# Designing a minibinder for a bacterial SnoaL-like domain protein

The target is a bacterial SnoaL-like domain protein.

Target sequence: MVSNKVQRFLNSWKEGVIAIGKVYVNGGDYKKYAQEFISSHYAFSTEKVLFKPTFTKTKIFRNAQDEALSYFVKGDCEEDHGFALKPWEAITLKELNTIEENELIVAMGTLSFKPINLDQTTLVAFTFLLIDIDNALKIKVHHSSPVL

Starting minibinder sequence: MSALVENFKENAEFQKENFLDLTPEEFEKQVRYMLENREKKATPEERREMRAIADAVIAEYAEEYRRRNQ

Computed backbone of the complex, before any changes:
């Protein structure tokens, strides 16, 4: 049984990634939007955060906010191309399992990413360790891998 | 060149430089999708300018794609 708080977090995260792509396509300030997305969903401002994005292979971990930003919208990391700038049409939760112990919530599941105009979806397995900061869940650990 | 056209040019060039795994057909689809969304708030002159930019960027990508695969 998944709490409403975890469901709201996952929806917000999915909607945020899609929205970064929409801002980009429409000529808006997508990097500013992405920075706000990261600040509202990842605990970088108050906590140590560990992040292994799905497709990193050279700078594998993105444990600083600017490194995470580079993965989503292309910054200083050479291997990046902007994961959110695909852009995505839809992100669908396919499977979700949770562990809630004490103050920690682990969410582990699969997300299907459907790109605009392209045929191939991308299936990703994810793990979030979520913590409550000021009555909002934020990511402290994010690890993901491709499912192929 | 208006700010709208300049922004489109920057973002289309960014796509050409950063989305190297797409086929020329896929790349064209993505650039024309961006163009279609930007045209909704464009004057007729801005549309003409953006369409010319899109055609050029798509052609350049296709040429670079062929070169990379030789």
């Amino acid at each position: 049984m998944v709490s409403n708080k975890v469901q709201r977090f996952l929806n917000s995260w999915k909607e945020g990634v899609i929205a970064i792509g929409k801002v980009y396509v429409n000529g808006g300030d997508y990097k500013k939007y992405a920075q706000e997305f990261i600040s509202s969903h990842y605990a970088f401002s108050t906590e140590k955060v560990l992040f292994k994005p799905t497709f990193t292979k050279t700078k594998i971990f993105r444990n600083a906010q600017d490194e995470a930003l580079s993965y989503f919208v292309k910054g200083d990391c050479e291997e990046d191309h902007g994961f959110a700038l695909k852009p995505w049409e839809a992100i669908t939760l396919k499977e979700l399992n949770t562990i809630e112990e004490n103050e920690l919530i682990v969410a582990m599941g699969t997300l299907s990413f459907k790109p605009i105009n392209l045929d191939q979806t991308t299936l990703v397995a994810f793990t979030f360790l979520l913590i409550d900061i000021d009555n909002a869940l934020k990511i402290k650990v994010h690890h993901s891998s491709p499912v192929l | 060149m208006s700010a709208l056209v300049e922004n489109f040019k920057e973002n289309a060039e960014f796509q050409k430089e950063n989305f190297l795994d797409l086929t020329p057909e896929e790349f064209e689809k993505q650039v024309r999708y961006m163009l279609e969304n930007r045209e909704k708030k464009a004057t007729p002159e801005e549309r003409r300018e953006m369409r010319a930019i899109a055609d050029a960027v798509i052609a350049e990508y296709a040429e670079e794609y062929r070169r990379r695969n030789q």

Nothing here was measured in an experiment: the structures and all effects on binding are computational predictions.

## The middle of the binder's second helix

What happens with Gln30→Leu, in the binder's second helix? The glutamine hydrogen-bonds to the backbone of the target's Lys86 and Ile116 and lies against Leu118. The variant ranks worse than the starting design, which remains the baseline. Leucine rests on the target's Pro87, but its side chain cannot form hydrogen bonds, and the loss of those links to two target loops is the likely cost.

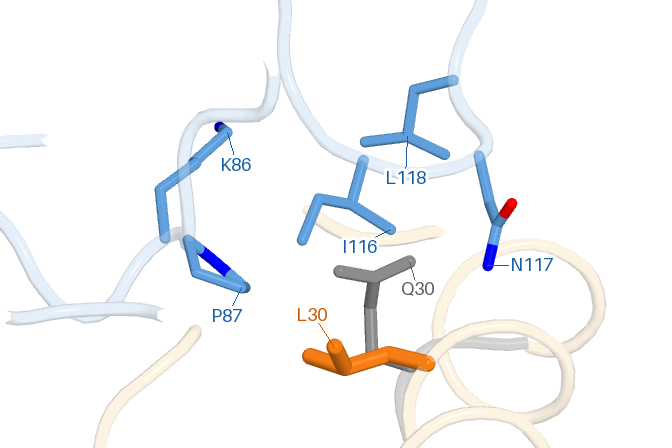
Gln30→Leu beside the target's Lys86, Pro87, Ile116 and Leu118, with the old side chain gray, the new one orange and target residues blue. Throughout, dashed lines are the polar contacts of just the one model drawn; only those that persist from model to model count as bonds in the text.

How does Met34→Leu fare, one turn along, where methionine leans on the target's Tyr24? It ranks far worse. No reliable binding pose emerges, so there are no new contacts to interpret. Branched leucine may be unable to fit where the longer, flexible methionine does.

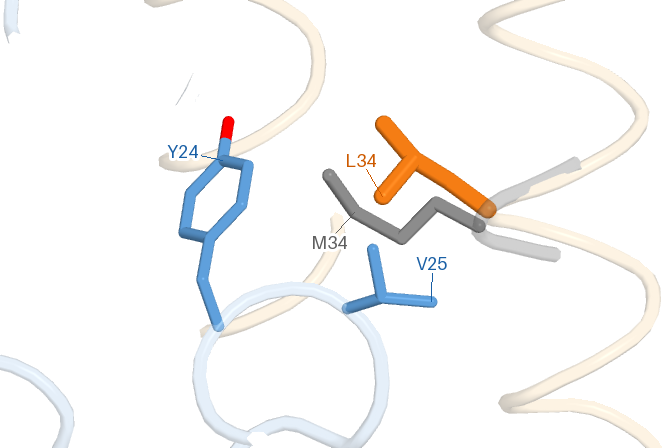
Met34→Leu with the target's Tyr24 and Val25.

And Gln30→Ser, which puts a small polar residue in place of the glutamine bonded to the target's Lys86 and Ile116? This edit is predicted to be damaging. Serine only grazes Lys86. Taken with leucine, it suggests that the position needs both hydrogen-bonding groups and the length to deliver them.

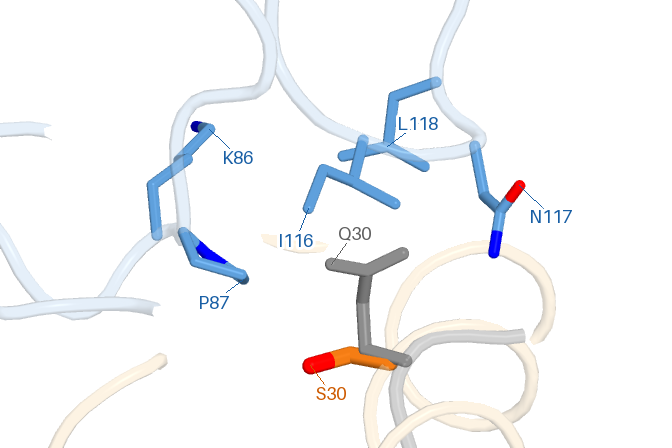
Gln30→Ser with the target's Lys86, Pro87, Ile116, Asn117 and Leu118.

## Facing the target's His81 and Asn26

What does one extra methylene do in Asn18→Gln? The asparagine, in the binder's first helix, only skims the target's Lys74, Asp80 and His81. The trial ranks better, and Gln18 enters the baseline. The residue now lies against His81 and hydrogen-bonds to it through both backbone and side chain, probably because the amide can reach farther.

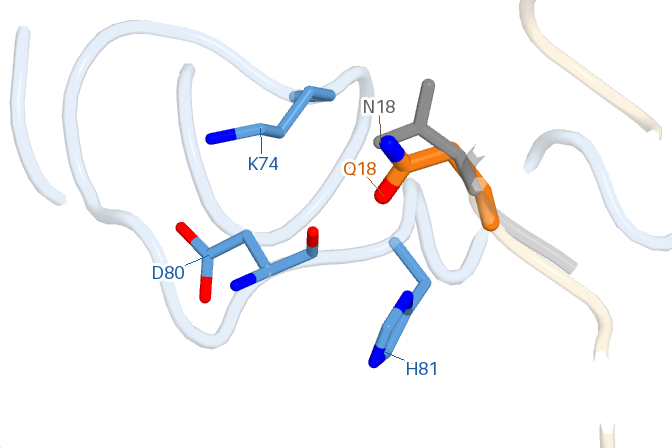
Asn18→Gln with the target's Lys74, Asp80 and His81.

Can Lys41→His serve in the second helix, where lysine donates a hydrogen bond to the backbone of the target's Asn26? The design ranks worse. Histidine makes no lasting contact with the target; its shorter, stiffer side chain presumably falls short of that backbone.

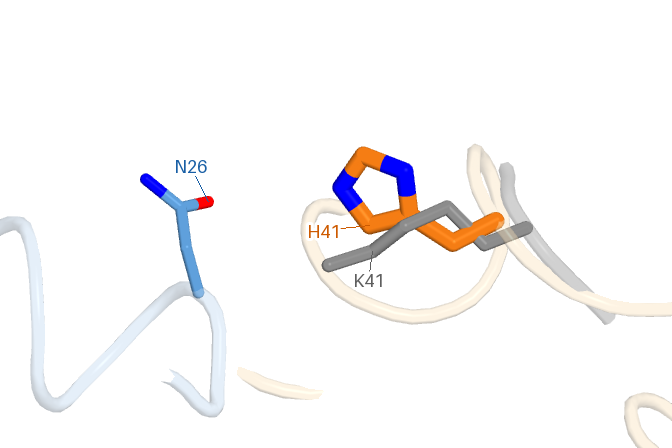
Lys41→His with the target's Asn26.

What about Arg38→Gln, given that the arginine hydrogen-bonds to the backbone of the target's Tyr24 and Val25? The prediction is that it is damaging. Glutamine keeps the bond to Val25 and touches Asn26 and Gly27, but loses the bond to Tyr24. Arginine's long arm and multiple donors seem better suited to spanning neighbouring backbone carbonyls.

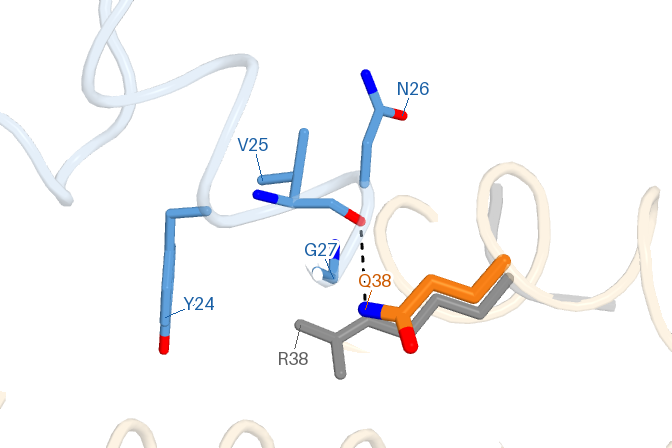
Arg38→Gln with the target's Tyr24, Val25, Asn26 and Gly27.

## Around the target's Tyr24

How does the first helix respond to Gln15→Leu, where glutamine hardly meets the target's Tyr24? The edit is predicted to be advantageous and joins Gln18 in the baseline. Leucine settles against Tyr24, while the binder's Gln18 gains hydrogen bonds to that tyrosine and to the backbone of His81 and Leu85. The binder's Phe14 and Phe19 lose touch with Leu85. A nonpolar residue here may help by letting its neighbours seat differently.

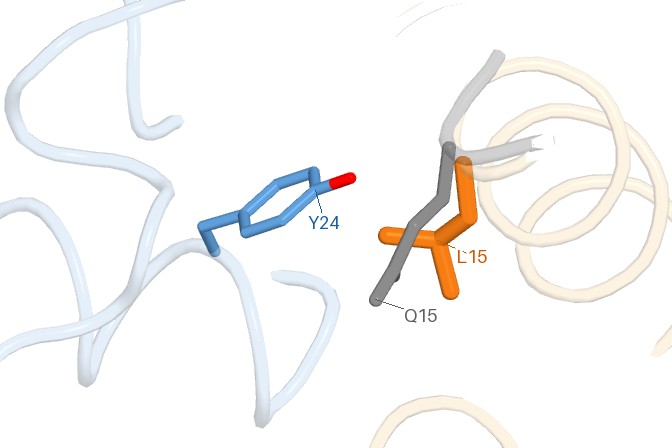
Gln15→Leu with the target's Tyr24.

What follows from Arg38→Met? In this baseline, arginine bonds to the backbone of the target's Tyr24 and Val25 and lies along Asn26 and Gly27. The variant ranks worse. The binder adopts a different pose, with methionine against the target's Asn117. Methionine has length but no side-chain donors, which supports the idea that arginine's hydrogen bonds help position the helix.

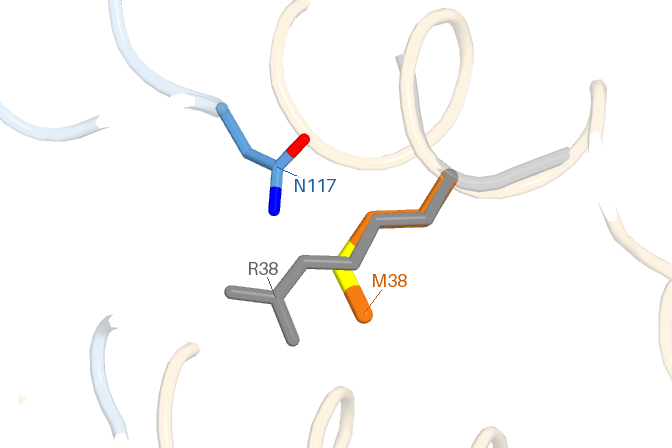
Arg38→Met with the target's Asn117, the old binder laid onto the new pose.

Where does Asn11→Arg lead, replacing a small first-helix residue that rests on the target's Tyr24? It ranks far worse. Arginine hydrogen-bonds to the backbone of the target's Tyr24 and Gly28 and touches Tyr24, Gly27 and Tyr30. However, the binder's Leu15 leaves Tyr24, and Gln18 loses its bonds to Tyr24 and the Leu85 backbone. The bulky residue apparently makes its own contacts at the expense of more valuable ones.

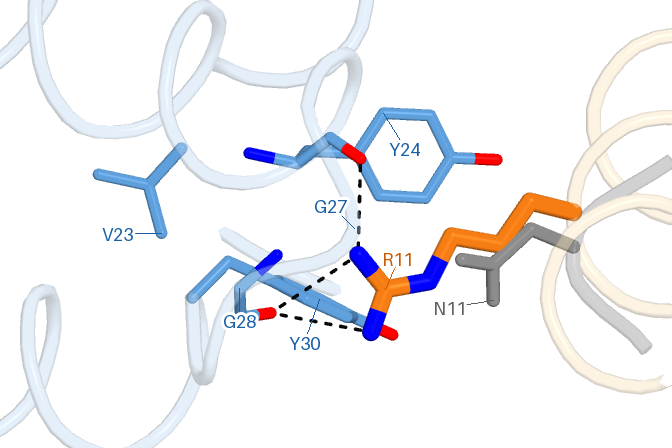
Asn11→Arg with the target's Tyr24, Gly27, Gly28 and Tyr30.

How does Met34→Leu behave with Leu15 and Gln18 present, and methionine still on the target's Tyr24? Again it ranks far worse. This time there is a pose to inspect: leucine touches Val25 instead of Tyr24, and the binder's Gln18 loses its bonds to Tyr24 and the Leu85 backbone. Both trials suggest that methionine's shape matters beyond its being hydrophobic.

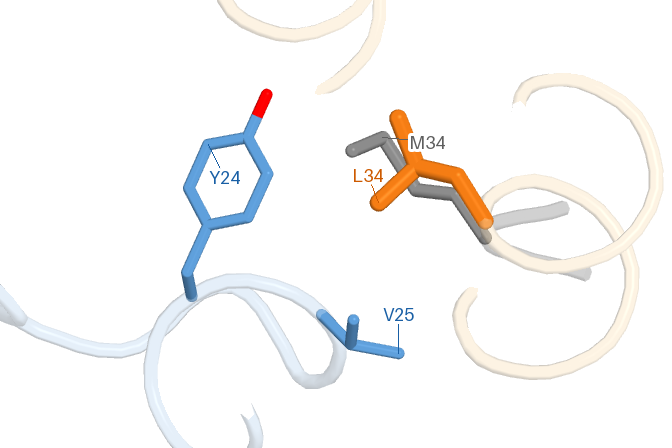
Met34→Leu in the newer baseline, with the target's Tyr24 and Val25.

What if Gln18→Asn restores the original residue? Glutamine now hydrogen-bonds to the target's Tyr24, His81 and Leu85, and lies against the latter two. The reversal is predicted to be severely damaging. Asparagine keeps only the bond from its own backbone to His81, and the binder's Leu15 comes away from Tyr24. The shorter amide seems unable to bridge the target's helix and loop.

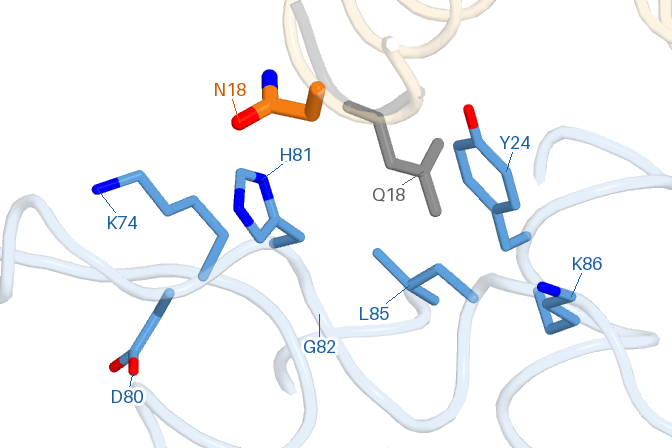
Gln18→Asn with the target's Tyr24, His81 and Leu85.

## Along both binder helices

Does Glu39→Leu matter, at a second-helix position with no persistent target contact? The edit is predicted to be tolerated, ranking about level, and the baseline keeps glutamate. Leucine does not engage the target either, which probably explains the indifference. A new hydrogen bond between the binder's Gln30 and the target's Asn117 brings no evident benefit.

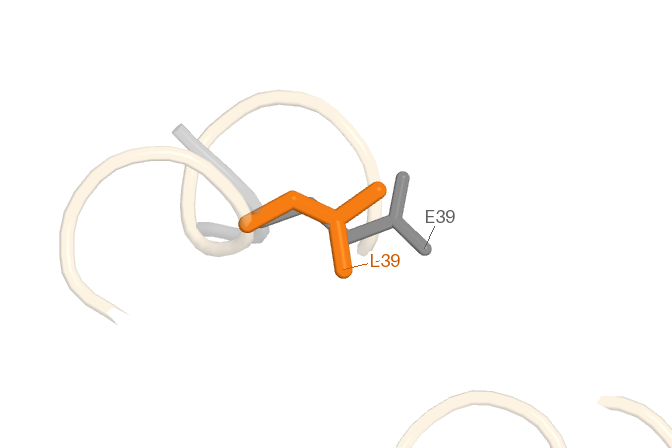
Glu39→Leu, with no target residue close enough to be drawn.

How does a ring compare, in Gln18→His, at the position that links the target's Tyr24, His81 and Leu85? It ranks far worse, and no dependable pose is found. Histidine can form hydrogen bonds, but its rigid ring may be unable to present them as glutamine's flexible amide does.

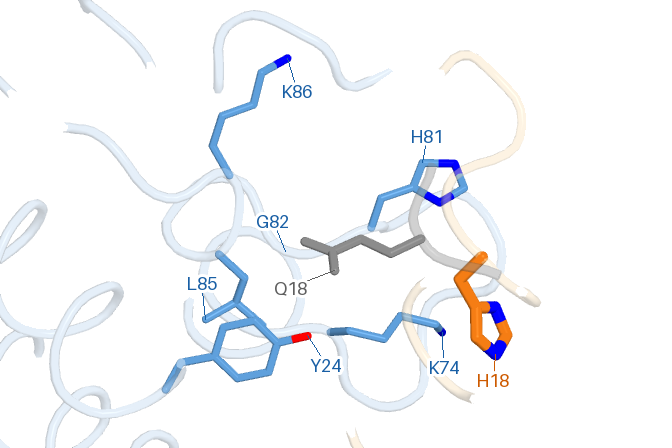
Gln18→His with the target's Tyr24, His81 and Leu85, the variant laid onto the earlier design's pose.

What comes of Leu15→Met, where leucine sits against the target's Tyr24? This trial ranks better, and Met15 passes into the baseline. Methionine only brushes Tyr24, so the contacts do not explain the gain. Both improvements over the original glutamine are nonpolar, which may matter more than close contact with the tyrosine.

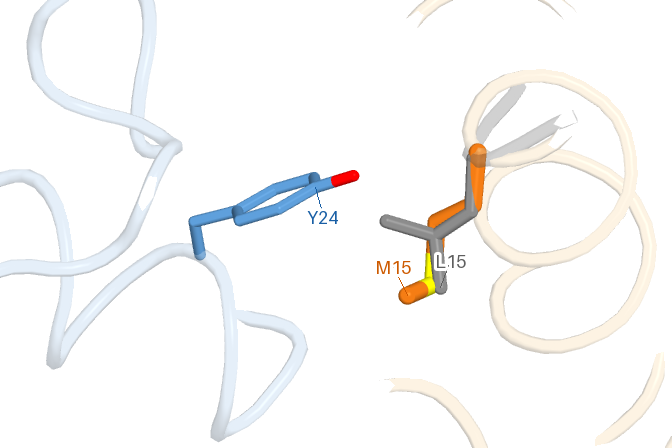
Leu15→Met with the target's Tyr24.

What does a hydroxyl do in Phe14→Tyr, on a first-helix ring that lies against the target's Lys74? The edit is predicted to be damaging. Tyrosine keeps that contact and adds a hydrogen bond to the backbone of His81, so the contacts offer no clear cause. Perhaps shedding water from the hydroxyl costs more than the bond returns.

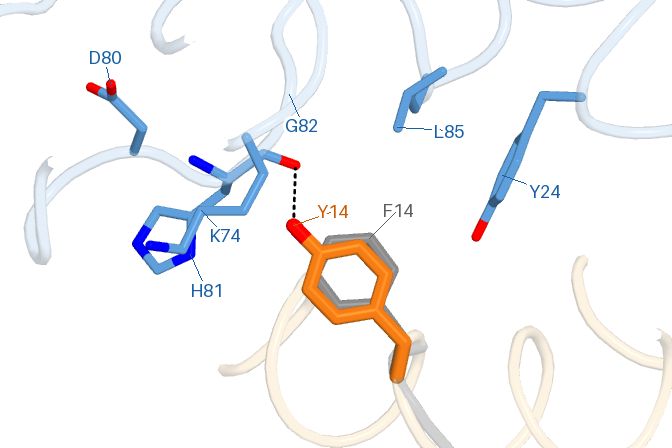
Phe14→Tyr with the target's Lys74 and His81.

And Lys29→Arg, in the second helix, where lysine scarcely reaches the target's Asn117? The ranking is essentially unchanged, and the baseline keeps lysine. Arginine hydrogen-bonds to the backbone of Asn117, but a bond at the edge of the interface may offer little over one to water.

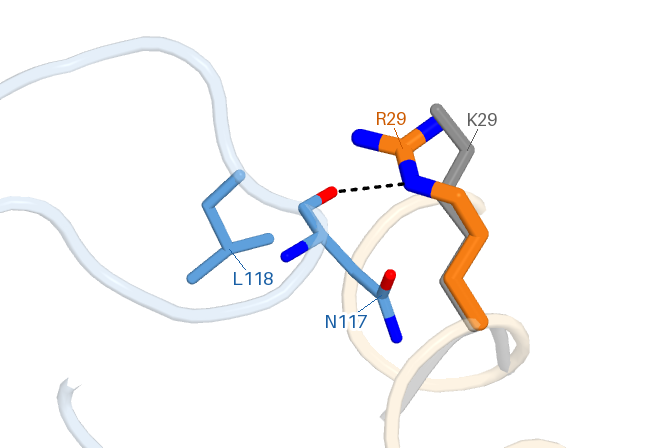
Lys29→Arg with the target's Asn117 and Leu118.

## What this target wants from a binder

The best design carries Gln15→Met + Asn18→Gln. It ranks far better than the start, and its interface is predicted with confidence.

Final sequence: MSALVENFKENAEFMKEQFLDLTPEEFEKQVRYMLENREKKATPEERREMRAIADAVIAEYAEEYRRRNQ

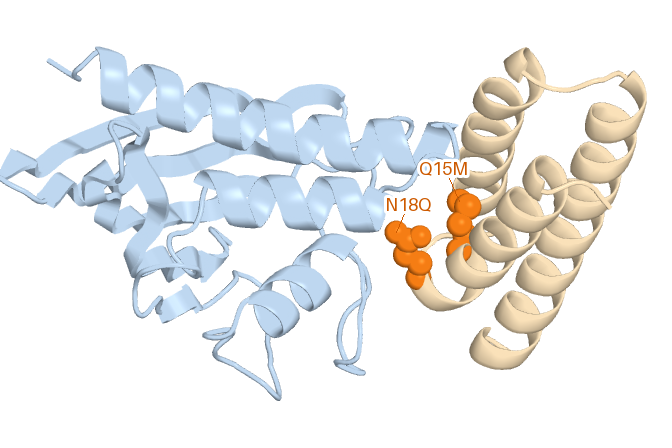
The whole final complex, with the target pale blue, the binder pale orange and the side chains that differ from the start as orange spheres.

The predictions favor a binder that surrounds the target's Tyr24 and hydrogen-bonds to nearby exposed backbone. On the first helix, they favor glutamine at 18, bridging Tyr24 and the loop holding His81 and Leu85. Beside it, they prefer nonpolar methionine at 15, phenylalanine at 14 against Lys74, and compact asparagine at 11.

On the second helix, they favor glutamine at 30 for the backbone of Lys86 and Ile116, methionine at 34 against Tyr24, and arginine at 38 for the backbone of Tyr24 and Val25. Lysine is preferred to histidine at 41, although it is not among the final design's contacts. The binder's Phe19, Leu22, Glu26, Tyr33 and Asn37 also touch the target but remain untested, while positions 29 and 39 each tolerate the one edit tried.

The predictions argue against shortening the polar side chains at 18, 30 and 38, making 30 or 38 nonpolar, and placing histidine at 18 or leucine at 34. They also warn against judging an edit by its added hydrogen bonds alone: arginine at 11 and tyrosine at 14 both make new ones, and both rank worse.